Engineer: The target is a bacterial lipocalin-like domain-containing protein: MADKLEQSMVGTWTKSTSAACADKYPATLTFSTGTYRGMRGEGQGMVWWDAGIYRLEDSNTLVVGTATDELVTYRISLKADRFEFTDSEGCVVTYRRA

The starting antibody Fv, with heavy (HC) and light (LC) chains each numbered sequentially, is: VH: QVQLQESGPGLVKPSETLSLTCTVSGFSITNYTVHWVRQAPGKGLEWLGVIFYNGFAIYNTPFTSRLTISVDTSKNQFSLKLSSVTAADTAVYYCARLDSRAFDHWGQGTLVTVSS VL: EIVLTQSPDFQSVTPKEKVTITCRASQSVGSYLHWYQQKPDQSPKLLIKHASTLQSGIPSRFSGSGSGTDFTLTINSLEAEDAATYYCQQGVKSWITFGQGTKLEIK

This is the structural model for those sequences.
């Protein structure tokens, strides 16, 4: 179950949210099995998710870890071509498959 | 009662592989990262790399060709292997837990001497 | 890579004096700069995290300040037991770096 769910995340995703509160999230996310890399967009500053691990505890619960912080849990909406989450500050962030 | 403890041989011959183990207790390895840091005698601290509980590791650039960090989750153990060692690899090796971007707990350290 | 440069490398100090150690980052690290004390033959001990947050059990004579690229560790009334090497550390990306260290000795 978890392996099939993580396969639905695998691939490259582009951030489609332009709100200022989302600037800390990378323009591009690439998920592999259990790991990710984040890439800055042109002109984007430092981002929080540059590399690390992830797991989906279910289709609505994403846990993200980076080397320089503890793991954080997000409530998400995951579809075949997009996923969306709201962070602890209320920022709504959407990624779409590249 | 967070504890980290390094162990391994204190003497390694040049060109061989340095191998260390860090055993941890008092915290869930699924919520924290464990790092390896070394310190040559009389020198500063040098970050080697980090390991997550799922086996993903990130290595400091100078070590990418020689360093392997791994985890055995059933034993709460993290391992370090550094291949092709020279006298420059003589150091105290620490494992440390990162919490809120800082190393809040360190092992006692283990001295590894590279000598013929 | 973010390089941390500490100053001074070494300082001989008198008890009761105020001591200031600086750490300069080659790129902004926001407030995510941390300070450690290391006595001879001991593991590093976390003193201050996030630039200014004093850790539990650390004497109040220690304080930290700064943001961005310029940070300061202050010991307001030095005690003999404060003779040690002090390191700054950052980890705002997937990389961790330490300053080269500042050694304090008692005159």
């Amino acid at each position: 179950m978890a392996d099939k769910l993580e396969q639905s995340m695998v691939g490259t995703w582009t951030k489609s949210t332009s709100a200022a509160c989302a600037d800390k999230y990378p323009a591009t996310l690439t998920f592999s099995t259990g790991t990710y890399r984040g890439m800055r967009g042109e002109g984007q500053g430092m981002v929080w998710w540059d590399a690390g691990i992830y797991r989906l505890e279910d289709s609505n619960t994403l846990v993200v870890g980076t080397a320089t912080d503890e793991l954080v849990t997000y409530r998400i909406s995951l579809k075949a071509d997009r996923f969306e989450f709201t962070d602890s500050e209320g920022c709504v962030v959407t990624y779409r498959r590249a | 009662q967070v504890q980290l403890q390094e162990s391994g041989p204190g003497l390694v011959k040049p060109s061989e592989t340095l191998s260390l183990t860090c055993t941890v207790s008092g915290f869930s390895i699924t919520n924290y990262t464990v790092h390896w840091v070394r310190q040559a005698p009389g020198k500063g601290l040098e970050w080697l790399g980090v390991i997550f509980y799922n086996g993903f590791a990130i290595y400091n650039t100078p070590f990418t060709s020689r360093l392997t960090i791994s985890v055995d989750t059933s034993k709460n153990q993290f391992s370090l292997k550094l291949s092709s060692v020279t006298a420059a690899d003589t150091a105290v090796y620490y494992c440390a837990r990162l919490d809120s971007r800082a190393f809040d707990h360190w092992g006692q350290g283990t001295l590894v001497t590279v000598s013929s | 890579e973010i390089v941390l440069t500490q100053s001074p490398d070494f300082q001989s100090v008198t008890p009761k004096e105020k001591v200031t150690i600086t750490c300069r980052a080659s790129q902004s690290v926001g407030s995510y700069l941390h300070w450690y004390q290391q006595k001879p033959d001991q593991s590093p001990k976390l003193l201050i995290k996030h630039a200014s947050t004093l850790q539990s059990g650390i004497p109040s004579r220690f304080s930290g300040s700064g943001s961005g690229t310029d940070f300061t560790l202050t010991i307001n009334s030095l005690e003999a037991e404060d003779a040690a090497t002090y390191y700054c550390q950052q980890g705002v990306k997937s990389w961790i770096t330490f300053g080269q260290g500042t050694k304090l000795e008692i005159k």

Analyst: All structures and binding effects discussed here are computed predictions, not measurements.

Engineer: The first step is LC p.Lys93Gly. The lysine's backbone hydrogen-bonds to target Thr68. What happens?

Analyst: Predicted binding is stronger, and this becomes the parent sequence for further replacements. The glycine backbone bonds to target Thr66 as well as Thr68, and HC Arg101 gains contact with target Trp48. Shedding the positive charge may help the loop settle.

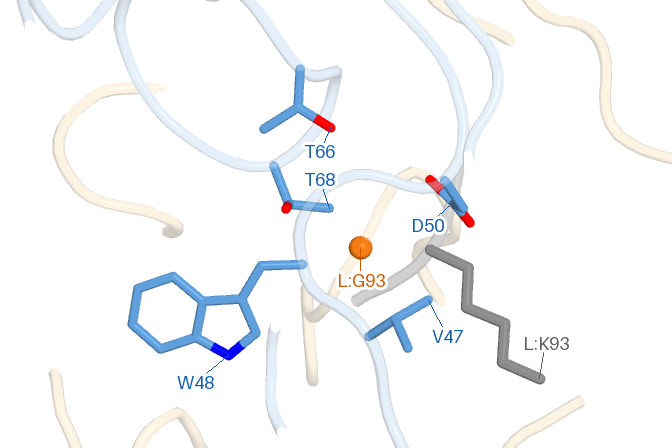
LC p.Lys93Gly near target Thr66 and Thr68, with the old side chain gray, the new residue orange and target residues blue. Dashes in these pictures mark polar contacts in a single prediction; some don't hold up in repeat predictions, and the text doesn't count them.

Engineer: What about LC p.Val92Gln/p.Gly93Leu? Valine rests against target Met46, and glycine makes those backbone bonds.

Analyst: Predicted affinity is far lower, so the parent sequence stays. No reliable bound arrangement emerges. A polar group beside methionine or a branched side chain at 93 could be responsible.

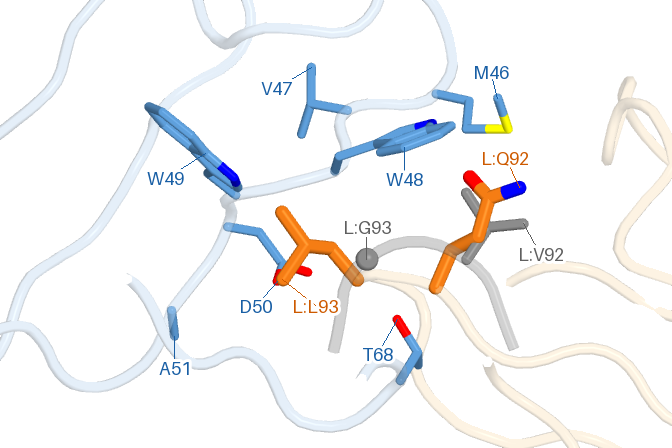
LC p.Val92Gln/p.Gly93Leu overlaid on the parent pose, near target Met46, Asp50 and Thr68.

Engineer: And LC p.Ser28Trp, where serine only grazes target Met46?

Analyst: Predicted binding is essentially unchanged, and serine stays. Tryptophan finds no lasting contact, so its large surface apparently goes unused.

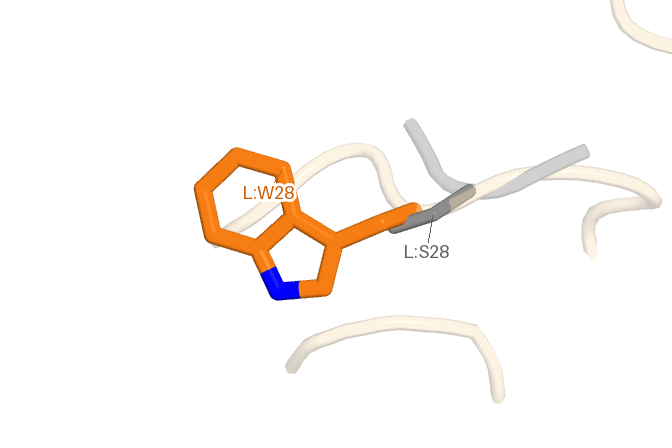
LC p.Ser28Trp, with no target residue near enough to draw.

Engineer: LC p.Gly93His again replaces the glycine that bonds to target Thr66 and Thr68. How does it fare?

Analyst: Predicted affinity is about level, so glycine remains. Histidine keeps the Thr68 bond and touches target Met46, but the Thr66 bond goes, as does LC Tyr32's contact with target Trp48. The position evidently need not be tiny.

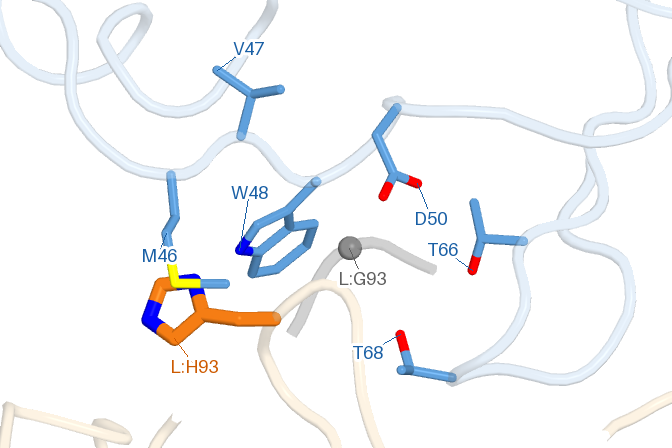
LC p.Gly93His near target Met46, Thr66 and Thr68.

Engineer: Next is HC p.Phe52Gly/p.Arg101Glu. Phenylalanine covers target Gly52, Ile53, Gly65 and Thr66. Arginine touches target Trp48, hydrogen-bonds to Thr68 and forms a salt bridge with Asp69.

Analyst: The pair is predicted to impair binding severely and is dropped. The complex cannot be placed with confidence. Losing the ring and putting an acid near Asp69 could both hurt, but this step cannot separate them.

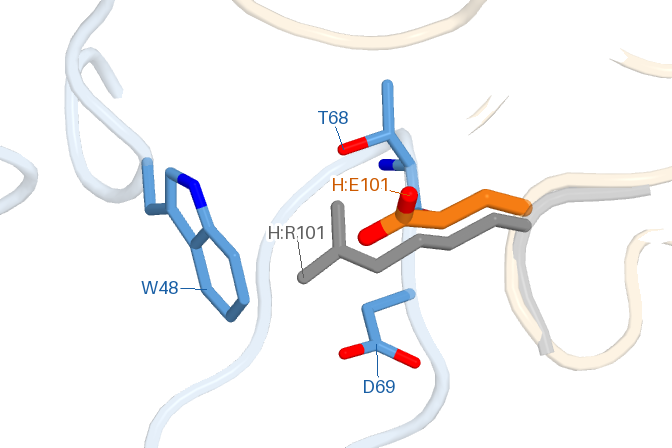
HC p.Arg101Glu overlaid on the parent pose, near target Trp48, Thr68 and Asp69.

Engineer: What does HC p.Arg101Leu do alone, at that same patch of target Trp48, Thr68 and Asp69?

Analyst: Predicted binding is much weaker, and arginine stays. There is no dependable pose to inspect. Leucine offers neither charge nor side-chain hydrogen bonds, which suggests that hydrophobic bulk is not enough here.

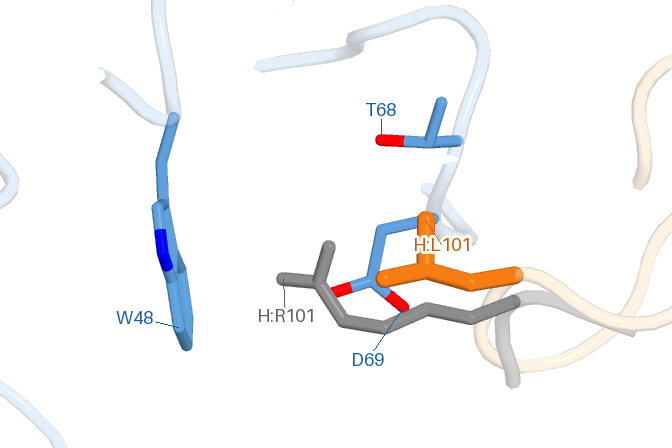
HC p.Arg101Leu overlaid on the parent pose, near target Trp48, Thr68 and Asp69.

Engineer: And HC p.Phe52Gln alone, replacing the ring over target Gly52, Ile53, Gly65 and Thr66?

Analyst: It is rejected, with far lower predicted affinity and no convincing placement. The target's glycines probably leave a flat stretch of exposed strand, which an aromatic ring covers better than a flexible, polar amide.

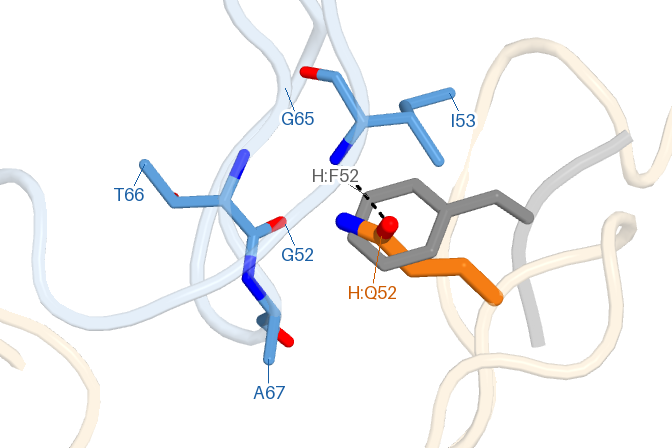
HC p.Phe52Gln near target Gly52, Ile53 and Gly65.

Engineer: LC p.Val92Ile/p.Ile96Thr changes residues lying against target Met46 and Thr68, respectively. What follows?

Analyst: Predicted binding holds about steady, and neither is adopted. Ile92 still meets Met46, while Thr96 only brushes Thr68. HC Phe52 adds contact with target Ala67 and HC Arg101 a backbone bond to Thr68, but HC Asn54 leaves target Ile53. These shifts may cancel out.

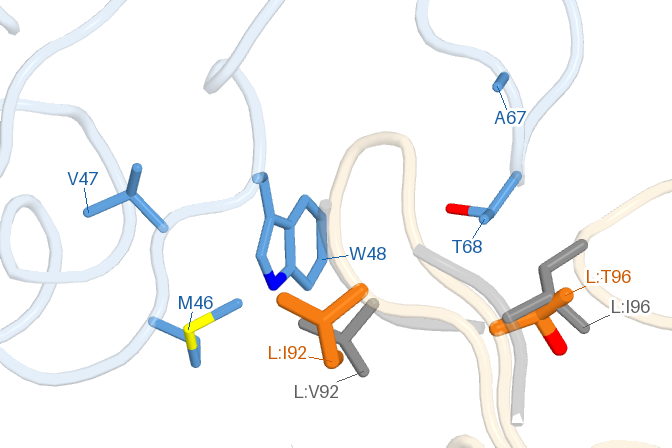
LC p.Val92Ile/p.Ile96Thr near target Met46 and Thr68.

Engineer: Consider HC p.Tyr53Ser/p.Leu98Phe. Tyrosine touches target Ile53 and Leu71 and hydrogen-bonds to Arg55, while leucine meets target Thr68 and Asp69.

Analyst: Predicted binding is far weaker, so the parent sequence stands. The bound geometry is uncertain. Serine may be too short to do tyrosine's work, or phenylalanine may crowd the target loop.

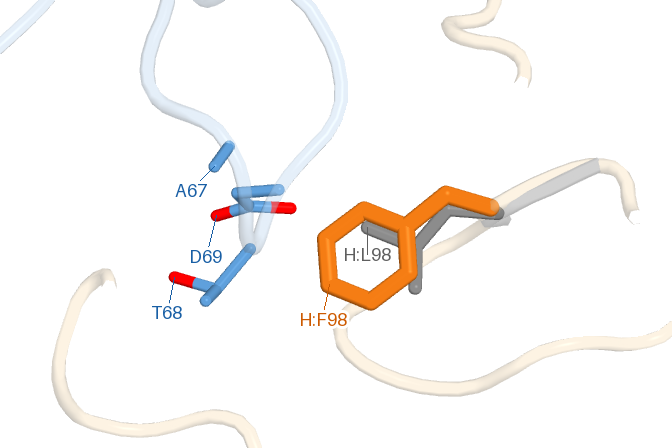
HC p.Leu98Phe overlaid on the parent pose, near target Ala67, Thr68 and Asp69.

Engineer: What about HC p.Leu98Ala/p.Ala102Gly? That leucine meets target Thr68 and Asp69, and Ala102 has no stable target contact.

Analyst: Together they are predicted to improve binding, and both enter the parent sequence. Ala98 sits against Thr68, and Gly102 grazes it. HC Tyr32 gains a hydrogen bond to target Glu70, and HC Thr33 one to the backbone of target Ala67. In exchange, HC Ser100 loses its bond to Glu70, LC Gly93 its bond to Thr68, and HC Phe52 its contact with target Gly65. The smaller pair may let the loops reseat, though neither replacement can be credited alone.

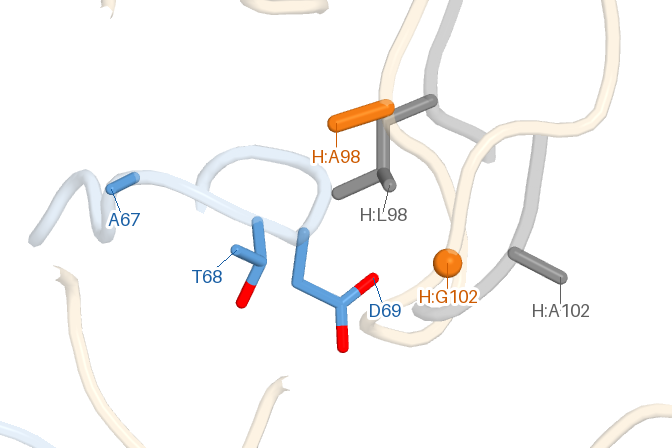
HC p.Leu98Ala/p.Ala102Gly near target Ala67, Thr68 and Asp69.

Engineer: Now take HC p.Thr33Arg/p.Ile58Phe. Threonine touches target Ala67 and bonds to its backbone, and isoleucine rests on target Ala51.

Analyst: Predicted affinity is much lower, and both are discarded. Arg33 still touches Ala67 but lacks the hydrogen bond, while Phe58 reaches target Ala51 and Gly52. HC Tyr32 loses its bond to target Glu70, and HC Phe56 and Arg101 lose target Gly52 and Trp48, respectively. Added bulk may displace these neighbors.

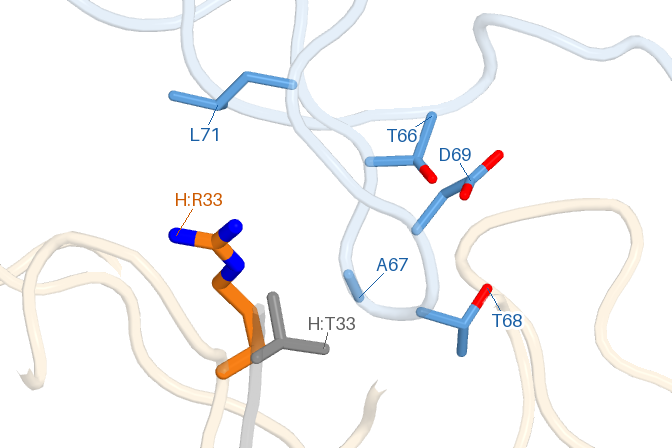
HC p.Thr33Arg near target Thr66, Ala67 and Thr68.

Engineer: How about HC p.Arg101Gln? In this parent sequence, arginine lies against target Trp48 and Thr68 and shares a backbone bond with Thr68.

Analyst: Predicted binding is weaker, so arginine is retained. Glutamine preserves the Thr68 contacts and hydrogen-bonds to target Asp69, but misses Trp48. LC Trp95 also loses target Asp50 and Ala51. Given the leucine result, this site seems to favor reach and positive charge together.

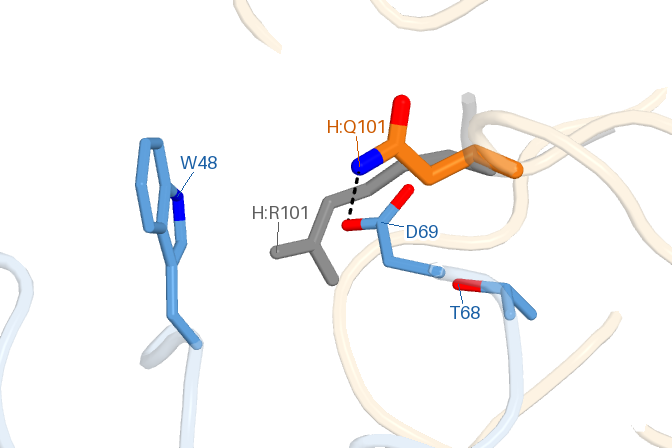
HC p.Arg101Gln near target Trp48, Thr68 and Asp69.

Engineer: Then comes HC p.Ser100Arg/LC p.Gly93Arg. Serine shares a backbone bond with target Thr68, and glycine now just skims target Val47, Asp50 and Thr68.

Analyst: This is predicted to impair binding greatly and is not kept. HC Arg100 forms a salt bridge with target Glu70, while LC Arg93 touches target Met46 but lies near target Arg40. The HC Tyr32 bond to Glu70 disappears, and target Trp48 loses HC Arg101 and LC Tyr32. Repulsion from Arg40 would fit the earlier benefit of removing lysine, but either arginine could be at fault.

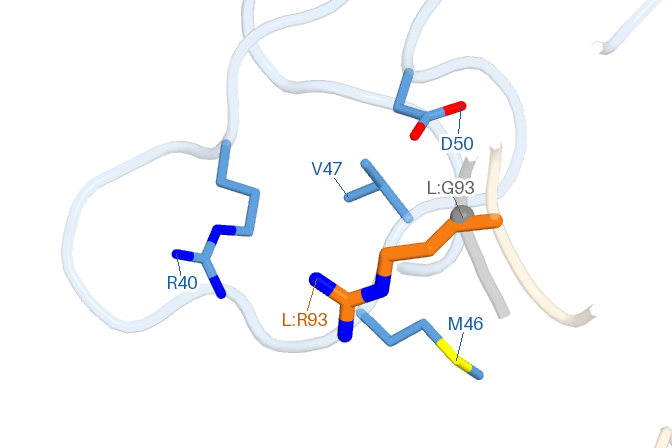
LC p.Gly93Arg near target Arg40, Met46 and Asp50.

Engineer: What of HC p.Asp104Ala/LC p.Val92Ile? The aspartate has no persistent target contact, and valine touches target Met46.

Analyst: Predicted affinity is higher, and both are carried forward. Ala104 makes no steady contact either, and Ile92 stays on Met46. HC Phe52 regains target Gly65, while LC Trp95 loses target Asp50. These contacts do not explain the gain, and neither replacement appears alone.

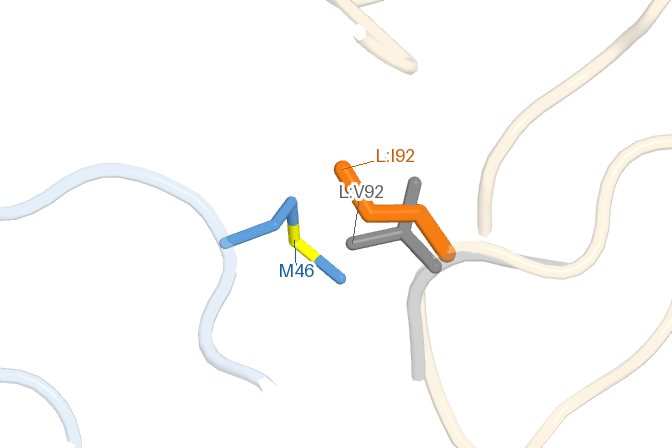
LC p.Val92Ile beside target Met46.

Engineer: And HC p.Thr30Met, where threonine lightly brushes target Leu71?

Analyst: Predicted binding is much the same, so threonine stays. Methionine makes only the same glancing contact, probably because the position is at the rim.

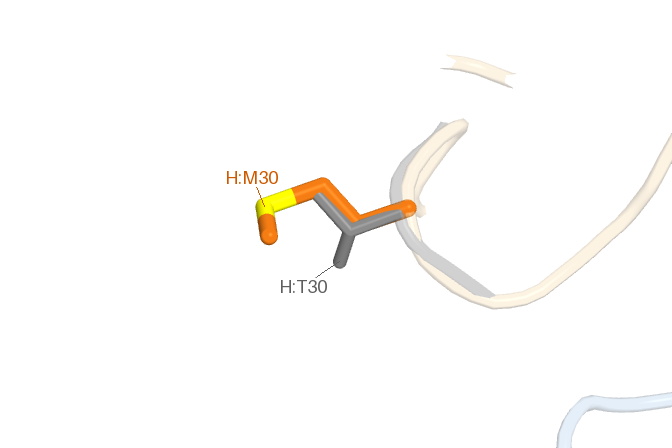
HC p.Thr30Met, with no target residue near enough to draw.

Engineer: What does HC p.Ala98Ile do to the residue sitting against target Thr68?

Analyst: Predicted affinity is comparable, and alanine remains. Isoleucine touches target Thr68 and Asp69. LC Gly91 and Gly93 gain backbone bonds to Thr68, HC Ser100 trades a bond to Asp69 for one to target Glu70, and LC Ser94 loses its bond to target Ala51. Smallness at 98 therefore seems unnecessary in this setting.

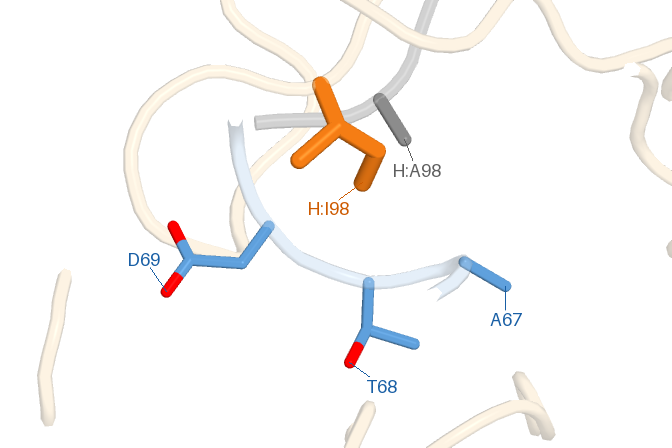
HC p.Ala98Ile near target Ala67, Thr68 and Asp69.

Engineer: Which design comes out best overall?

Analyst: The one carrying HC p.Leu98Ala/p.Ala102Gly/p.Asp104Ala and LC p.Val92Ile/p.Lys93Gly. Its predicted binding is far stronger than the starting design's, with moderate confidence in the modelled interface. Its sequence is: VH: QVQLQESGPGLVKPSETLSLTCTVSGFSITNYTVHWVRQAPGKGLEWLGVIFYNGFAIYNTPFTSRLTISVDTSKNQFSLKLSSVTAADTAVYYCARADSRGFAHWGQGTLVTVSS VL: EIVLTQSPDFQSVTPKEKVTITCRASQSVGSYLHWYQQKPDQSPKLLIKHASTLQSGIPSRFSGSGSGTDFTLTINSLEAEDAATYYCQQGIGSWITFGQGTKLEIK

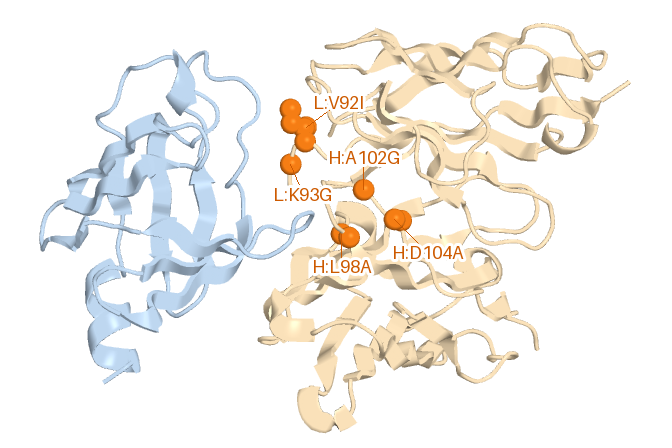
The whole final complex, with the target pale blue, the binder pale orange and side chains that differ from the start as orange spheres.

Engineer: So what does this target want from a binder?

Analyst: The predictions favor aromatic cover over the strands around target Gly52, Ile53 and Gly65, supplied by HC Phe52, Tyr53 and Phe56, with the clearest evidence for Phe52. They also favor a long, positive side chain at HC 101, where arginine spans target Trp48, Thr68 and Asp69. Around these, HC Thr33 and His35 hydrogen-bond to the backbone of target Ala67, LC Ser94 bonds to target Asp50, and valine or isoleucine at LC 92 meets target Met46. Alanine or isoleucine suits HC 98 alongside HC Gly102, and glycine or histidine suits LC 93.

They argue against giving up HC Phe52 or Arg101. Less certainly, since those replacements come in pairs, they discourage arginine at LC 93 or HC 100, extra bulk at HC 33 and 58, and trimming HC Tyr53. Larger side chains at the rim, at LC 28 or HC 30, bring no predicted benefit.